# Nanobody edits at a strand and helix surface of ribosomal protein bL9

The surface covered by this nanobody joins an exposed β-strand edge to a neighboring helical face on the large ribosomal subunit protein bL9 from a Patescibacteria bacterium. The binder's CDR3 loop spans both elements, while CDR1 rests farther along the helix. All structures and effects on binding described here are computed, not measured, and reflect how a structure prediction model judges the interface.

Target sequence: MKVILKTRVPNLGHEWDIVTVKDGYARNYLLPKKLADVATPKLIELAQKRMEERVKKMEELVATAKETAEKLAKIELIFKKKARGGKLYGSISEKDIQAALKKEHKLEVDKGAINMKEHIKELGEHKATIHLAEGVDASIKISIEEEK

Starting binder: QVQLVESGGGSVQAGGSLRLSCAASGSTFGIRPLGWFRQAPGKEREGVAALRSSTGSTYYADSVKGRFTVSLDNAKNTVYLQMNSLKPEDTALYYCAATLLDTTDLLDAEFYGYWGQGTQVTVSA

Each variant is built on the best design so far, called the incumbent, and compared with it. Edits always refer to the binder.

## Variant 1

The edits are p.Thr103Ser and p.Phe111Val, both in CDR3. Thr103 touches target Ile18 and hydrogen-bonds to its backbone, while Phe111 lies against target Lys2, Ile18 and Ile44. The pair is computed to be favorable and is carried forward. Ser103 preserves the threonine's interactions, whereas Val111 packs only against target Ile18. The contacts do not explain the gain.

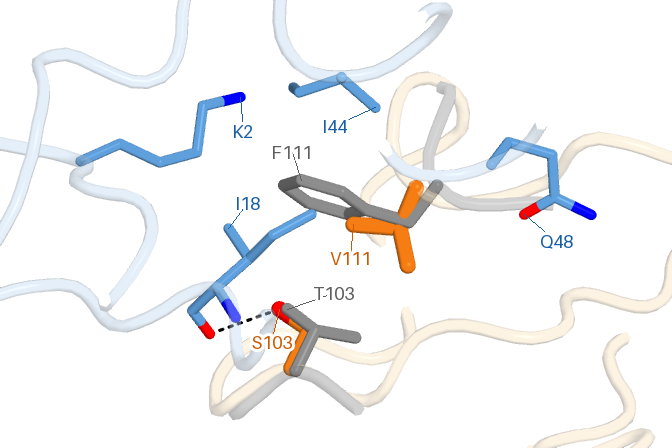
Edits p.Phe111Val and p.Thr103Ser near target Lys2, Ile18, Ile44 and Gln48, with old side chains gray, new ones orange and target residues blue. Here and below, any dashes link polar atoms that lie close in one sampled model; the text counts only contacts that most of the models share.

## Variant 2

Here p.Ser103Asn alters the serine bonded to the target Ile18 backbone, and p.Tyr114His replaces a CDR3 tyrosine that touches and hydrogen-bonds to target Glu52. The variant comes out far behind in the prediction, with no reliable binding geometry. Histidine may be too short to reach the glutamate, but either edit could be responsible.

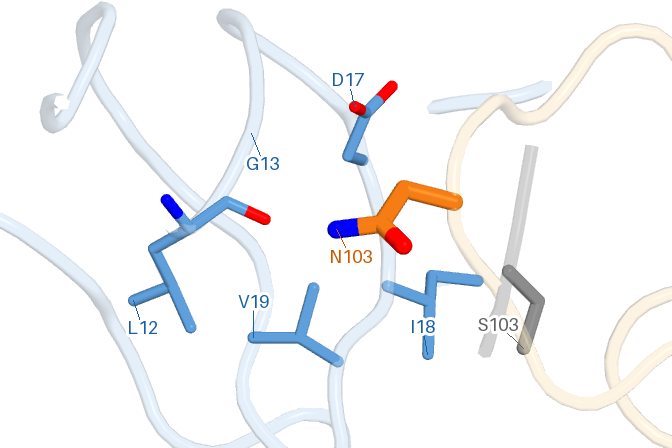
Edit p.Ser103Asn, overlaid on the incumbent's pose, near target Asp17, Ile18 and Val19.

## Variant 3

This variant combines p.Gly30Ser, p.Leu100Asp, p.Ser103Asp and p.Asp108Thr. Gly30 in CDR1 grazes target Val55. In CDR3, Leu100 covers target Gln48, Met51, Glu52 and Val55, Ser103 bonds to target Ile18, and Asp108 forms a salt bridge with target Lys2. The set is computed to be strongly unfavorable, and the binder cannot be placed with confidence. The new carboxylates plausibly suit neither the nonpolar helix patch nor the nearby target acids Glu52 and Asp17.

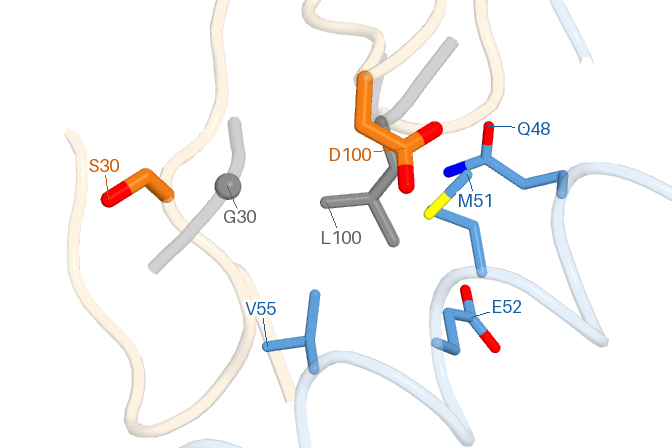
Edits p.Leu100Asp and p.Gly30Ser, overlaid on the incumbent's pose, near target Met51, Glu52 and Val55.

## Variant 4

Two aromatic residues enter through p.Leu100Phe and p.Gly113Trp. Leu100 lies on the target helix, and Gly113 in CDR3 only brushes target Gln48. The prediction puts this variant behind. Phe100 retains the leucine's partners, and Trp113 reaches target Glu45 and Gln48. Target Glu52 gains a hydrogen bond to the binder's Gln1 backbone but loses its packing with binder Tyr114, suggesting that the added bulk disturbs neighboring residues.

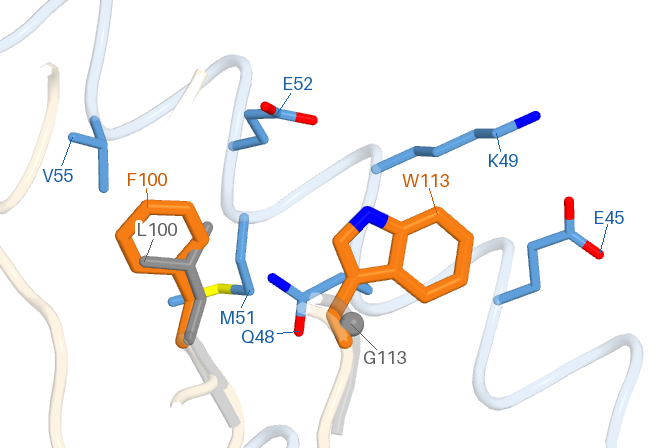
Edits p.Leu100Phe and p.Gly113Trp beside target Glu45, Gln48, Met51 and Glu52.

## Variant 5

The edits p.Leu100His and p.Leu101Tyr replace adjacent leucines, the first on the helix around target Met51 and the second among target Ile18, Ala47 and Gln48. The result is computed to be highly unfavorable. No dependable pose emerges, perhaps because more polar rings fit poorly where strand and helix meet.

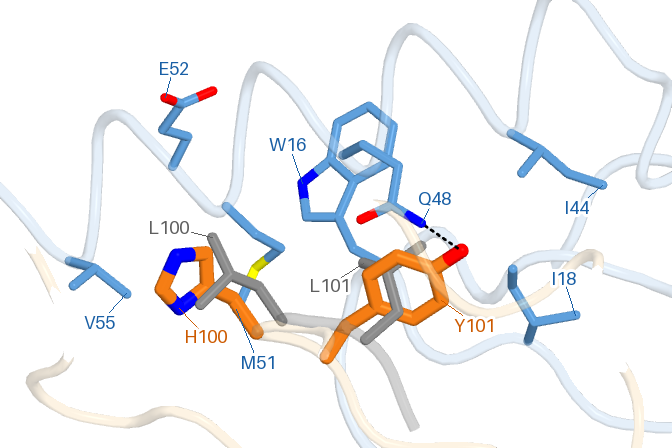
Edits p.Leu101Tyr and p.Leu100His with target Trp16, Ile18, Gln48 and Met51.

## Variant 6

The edits are p.Thr99Asp, p.Ser103Gly, p.Gly113Ala and p.Tyr114Arg, all in CDR3. Thr99, Ser103 and Tyr114 hydrogen-bond to target Gln48, Ile18 and Glu52, respectively, and Gly113 skims target Gln48. This combination falls far behind in the prediction. Its placement is too uncertain to show whether Arg114 pairs with target Glu52, or which edit does the damage.

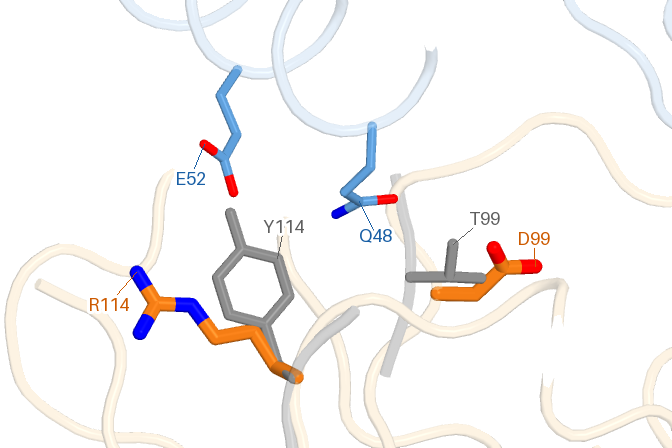
Edits p.Tyr114Arg and p.Thr99Asp, overlaid on the incumbent's pose, near target Gln48 and Glu52.

## Variant 7

This variant carries p.Ser53Thr, p.Thr99Ile, p.Asp102Asn and p.Val111Ile. Ser53 in CDR2 has no persistent target contact, Thr99 bonds to target Gln48, and Val111 touches target Ile18. Asp102 pairs backbone to backbone with that isoleucine, close to the like charge of target Asp17. The set is computed to be unfavorable. Asn102 removes the repulsion, but Ile99 exchanges a hydrogen bond for packing, and binder Tyr114 stops packing against target Glu52. These losses may outweigh the relief.

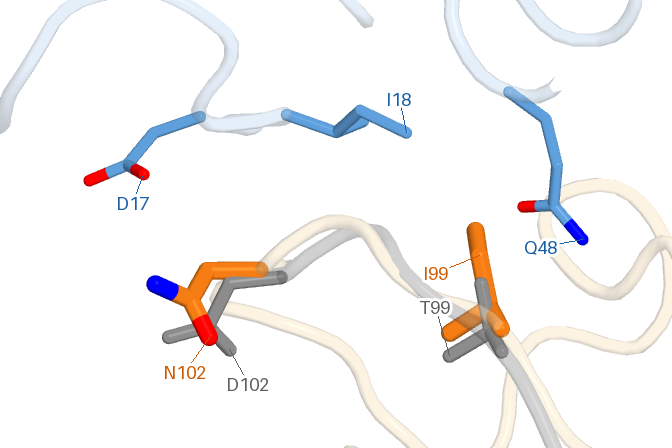
Edits p.Asp102Asn and p.Thr99Ile beside target Asp17, Ile18 and Gln48.

## Variant 8

The edits are p.Phe29Trp, p.Asp102Asn, p.Glu110Leu and p.Gly113Gln. Phe29 in CDR1 covers target Val55, Met58 and Glu59. Asp102 sits near target Asp17, Glu110 forms a salt bridge with target Lys2, and Gly113 grazes target Gln48. The variant comes out ahead in the prediction and becomes the incumbent.

Asn102 now hydrogen-bonds to target Asp17, and Gln113 to target Glu52 and the Gln48 backbone. Trp29 rests on target Val55 and Met58, the Leu110 backbone bonds to target Gln48, and binder Asp105 takes up a salt bridge with target Lys2. Binder residues 99, 100 and 103 lose hydrogen bonds. Reduced repulsion and the new polar links probably compensate, although no single edit can be credited.

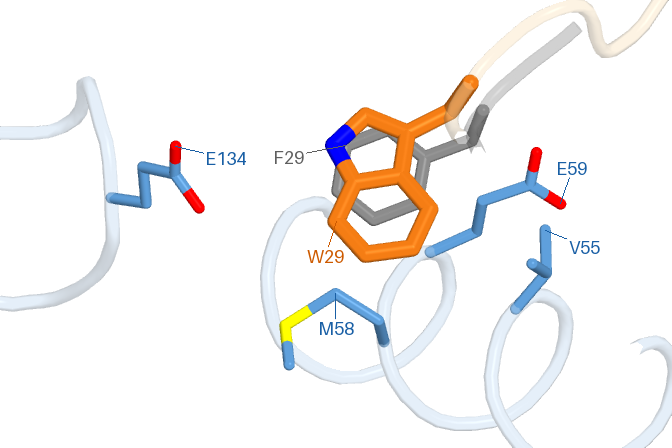
Edit p.Phe29Trp with target Val55, Met58, Glu59 and Glu134.

## Variant 9

Here p.Trp29Phe accompanies p.Asn102Ser, p.Ser103Gln and p.Asp108Ser. Trp29 lies on target Val55 and Met58, Asn102 bonds to target Asp17 and Ile18, Ser103 brushes that isoleucine, and Asp108 pairs with target Lys2. The combination is computed to be strongly unfavorable and yields no trustworthy pose. Removing the charge at 108 while shortening the side chain at 102 may loosen the hold on the strands.

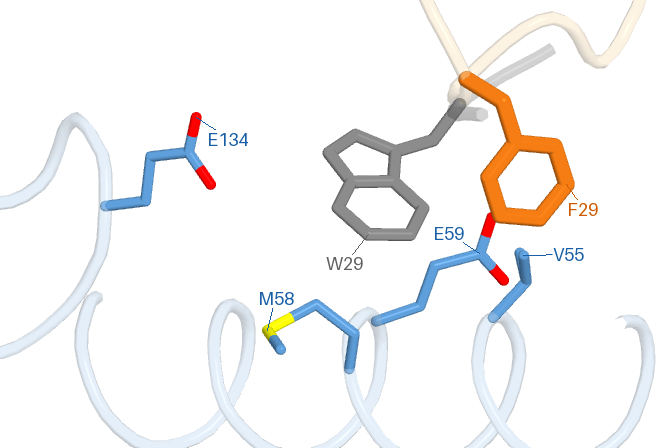
Edit p.Trp29Phe, overlaid on the incumbent's pose, near target Val55, Met58 and Glu59.

## Variant 10

The CDR1 edits p.Gly30Ala and p.Pro33Asn join p.Leu100Phe and p.Leu101Val. Neither Gly30 nor Pro33 contacts the target consistently. Leu100 covers target Met51, Glu52 and Val55, and Leu101 meets target Ala47, Gln48 and Met51. The set is computed to be favorable, and all four edits are carried forward.

Ala30 reaches target Val55, Phe100 keeps the leucine's partners, and Val101 adds target Ile18. Binder Trp29 gains packing and a hydrogen bond with target Glu59, while Asn33 makes no steady contact. A closer nonpolar fit is a likely explanation. Since Phe100 also appears in variant 4, its value may depend on its neighbors.

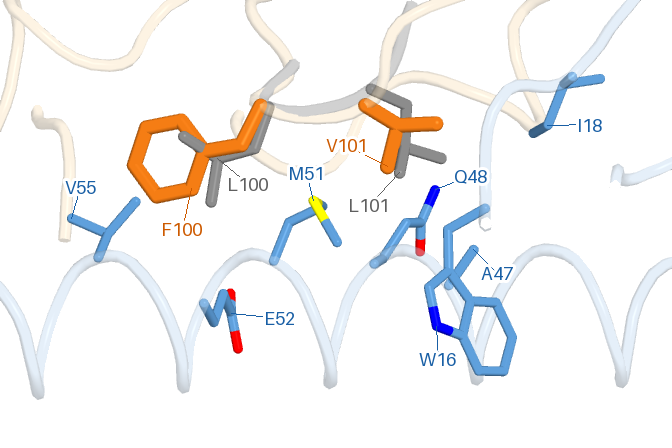
Edits p.Leu101Val and p.Leu100Phe among target Ile18, Ala47, Met51 and Val55.

## Variant 11

Starting residues return through p.Trp29Phe, p.Phe100Leu, p.Val111Phe and p.Gln113Gly. Trp29 and Phe100 cover the target helix from Met51 to Glu59, Val111 touches target Ile18, and both Val111 and Gln113 bond to target Gln48. The variant lands far behind in the prediction, without a well-defined pose. Residues accommodated in the starting design may no longer suit the remodeled loops.

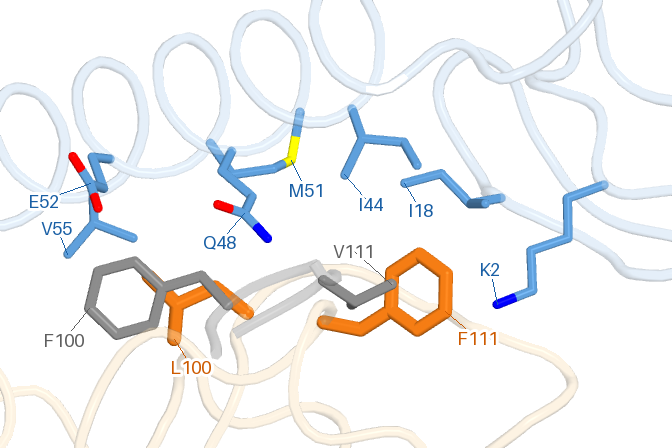
Edits p.Val111Phe and p.Phe100Leu with target Lys2, Ile18, Ile44 and Met51.

## Variant 12

The same positions, facing the helix and target Ile18, receive p.Trp29Tyr, p.Phe100Leu, p.Val111Ile and p.Gln113Gly. This set is computed to be unfavorable. Ile111 preserves the valine's contacts, and Tyr29 still bonds to target Glu59 but leaves Val55 and Met58. Leu100 also loses target Val55, Gly113 gives up its bond to target Gln48, and binder Val101 loses target Met51. Thinner coverage of the helix probably accounts for the decline.

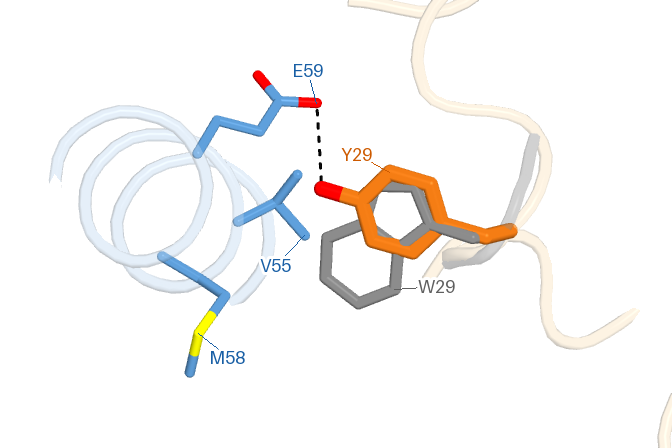
Edit p.Trp29Tyr beside target Val55, Met58 and Glu59.

## Variant 13

The edits p.Phe100Leu and p.Val101Gly shrink residues that together contact target Ile18 and the helix from Ala47 to Val55. The pair comes out behind in the prediction. Leu100 again misses target Val55, and Gly101 only grazes target Met51. Binder Ser103 regains its bond to the strand, but Asn102 loses its bond to target Asp17. Glycine likely leaves a gap and makes the loop more flexible.

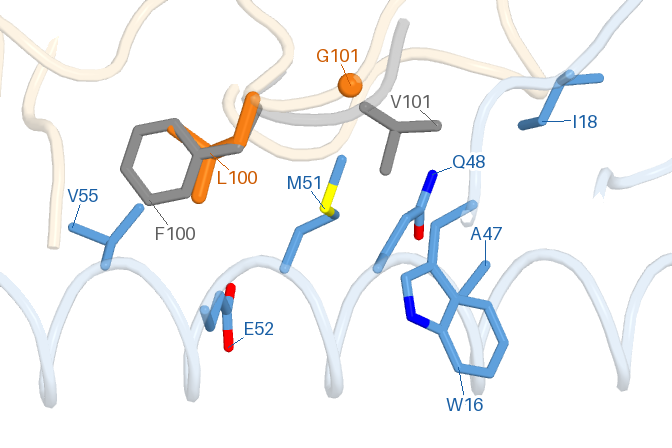
Edits p.Phe100Leu and p.Val101Gly among target Ile18, Ala47, Met51 and Val55.

## Variant 14

Here p.Ser103Gln and p.Tyr112Phe alter CDR3 residues in marginal contact with target Ile18 and Gln48, respectively. The pair is computed to be roughly neutral, so the incumbent stays. Both new side chains remain peripheral, although binder Asp105 stops packing against target Lys2. This tolerance suggests that Gln103 alone does not explain variant 9.

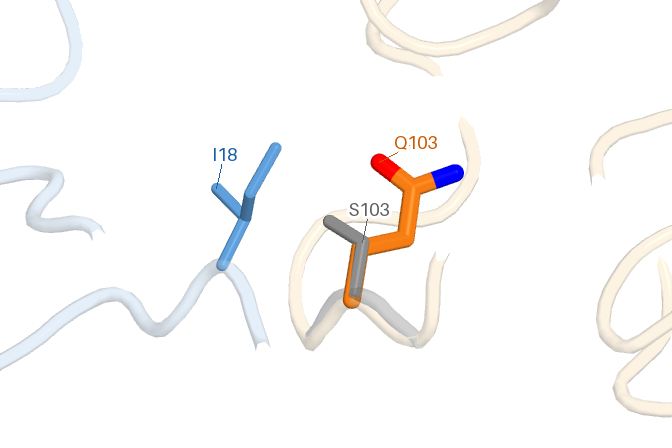
Edit p.Ser103Gln next to target Ile18.

## Variant 15

This variant combines p.Trp29Phe, p.Asn102Leu, p.Thr104Tyr and p.Asp108Glu. Trp29 and Asn102 hydrogen-bond to target Glu59 and Asp17, respectively, and Asp108 pairs with target Lys2. Thr104 touches target Val19 and bonds to the backbones of target Ile18 and Thr20. The prediction places the variant behind.

Backbone pairing and the salt bridge survive, and binder Leu110 and Val111 gain packing around target Ile44. However, the new residues lack the hydrogen bonds to target Glu59, Asp17 and Thr20, which the extra packing apparently cannot replace.

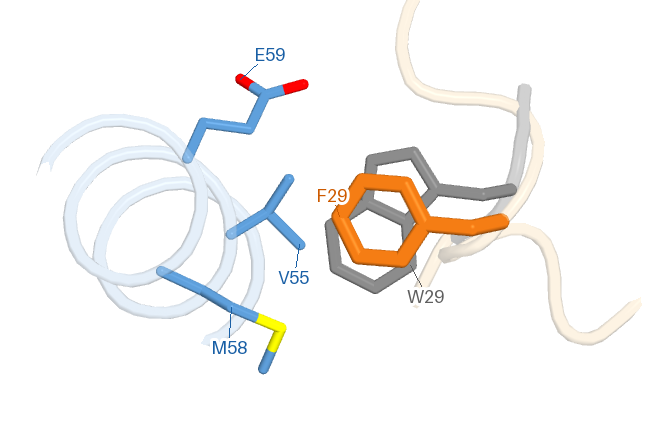
Edit p.Trp29Phe beside target Val55, Met58 and Glu59.

## Variant 16

The edits are p.Phe100Asp, p.Asn102Asp, p.Thr104Tyr and p.Asp108Ser. Phe100 covers target Met51, Glu52 and Val55, Asn102 and Thr104 hold the strand edge, and Asp108 pairs with target Lys2. The outcome is computed to be highly unfavorable, with no convincing placement. As in variant 3, an acid at 100 accompanies removal of the acid at 108, plausibly adding repulsion while sacrificing packing and a salt bridge.

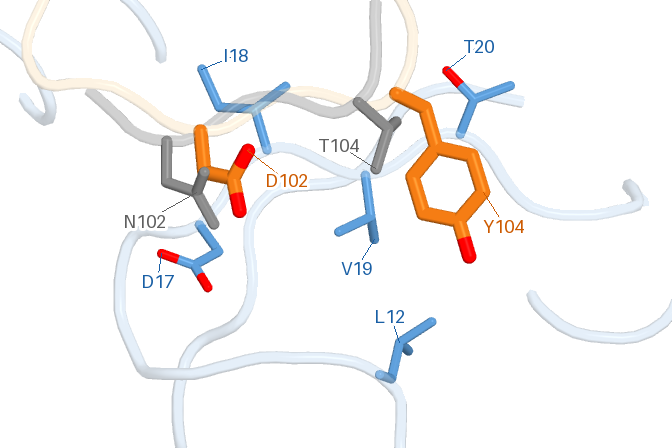
Edits p.Thr104Tyr and p.Asn102Asp, overlaid on the incumbent's pose, near target Asp17, Ile18, Val19 and Thr20.

## Variant 17

Here the edits are p.Phe100Tyr, p.Asn102Asp, p.Thr104Ile and p.Tyr112Arg. Phe100 lies on the helix, Asn102 and Thr104 bond along target Asp17 to Thr20, and Tyr112 skims target Gln48. The variant comes out far behind in the prediction.

Tyr100 and Arg112 match their predecessors' contacts. Asp102, however, restores the like charge beside target Asp17, and Ile104 touches target Val19 and Thr20 without the threonine's hydrogen bonds. Weakened strand pairing is the likeliest cause, though binder Trp29 also loses its bond to target Glu59.

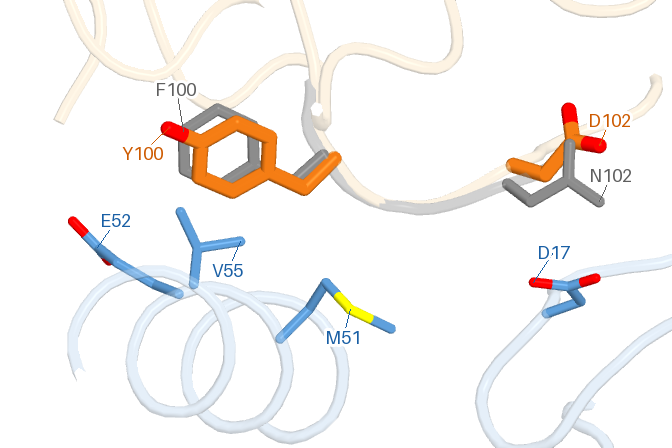
Edits p.Phe100Tyr and p.Asn102Asp with target Asp17, Met51, Glu52 and Val55.

## Variant 18

This variant carries p.Ser27Leu, p.Ser103Arg, p.Leu110Val and p.Tyr112Val. Ser27 in CDR1 hydrogen-bonds to target Glu59, the Leu110 backbone bonds to target Gln48, and Ser103 and Tyr112 make only glancing contact. The set is computed to be strongly unfavorable, and its pose is unresolved. Losing the hydroxyl at 27 may contribute, as may a change in loop shape from the β-branched valines.

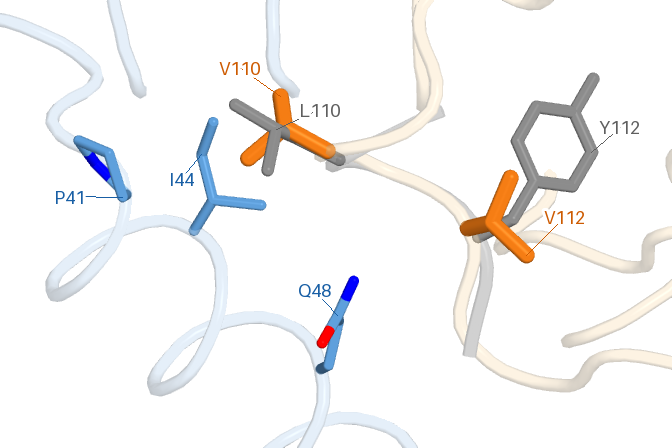
Edits p.Leu110Val and p.Tyr112Val, overlaid on the incumbent's pose, near target Pro41, Ile44 and Gln48.

## The resulting design and what the predictions favor

The best design is variant 10, which carries p.Phe29Trp, p.Gly30Ala, p.Pro33Asn, p.Leu100Phe, p.Leu101Val, p.Asp102Asn, p.Thr103Ser, p.Glu110Leu, p.Phe111Val and p.Gly113Gln. It comes out far ahead of the starting binder in the prediction, and its interface is modeled with moderate confidence.

Final binder: QVQLVESGGGSVQAGGSLRLSCAASGSTWAIRNLGWFRQAPGKEREGVAALRSSTGSTYYADSVKGRFTVSLDNAKNTVYLQMNSLKPEDTALYYCAATFVNSTDLLDALVYQYWGQGTQVTVSA

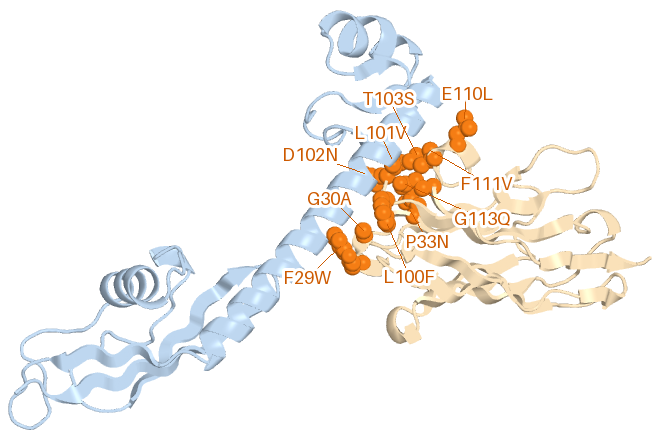
The whole final complex, with the target pale blue, the binder pale orange and side chains that differ from the start as orange spheres.

Because edits always arrive in groups, preferences at single positions are inferences. Along the target strand, the predictions favor backbone pairing of binder residues 102 and 104 with target Ile18. A neutral amide at 102 complements target Asp17, a threonine at 104 reaches the target Thr20 backbone, and acids at 105 and 108 pair with target Lys2.

On the helix, they favor continuous nonpolar cover of target Met51, Val55 and Met58 by binder Trp29, Ala30 and Phe100, with compact valines at 101 and 111 against the adjacent target Ile18. Hydrogen bonds border this patch, from binder Ser27 and Trp29 to target Glu59, binder Gln113 to target Gln48, and binder Tyr114 to target Glu52.

The predictions disfavor designs that put an acid at binder position 100, restore one at 102, strip the side chain from 101 or 113, or trade the bordering hydrogen bonds for nonpolar bulk.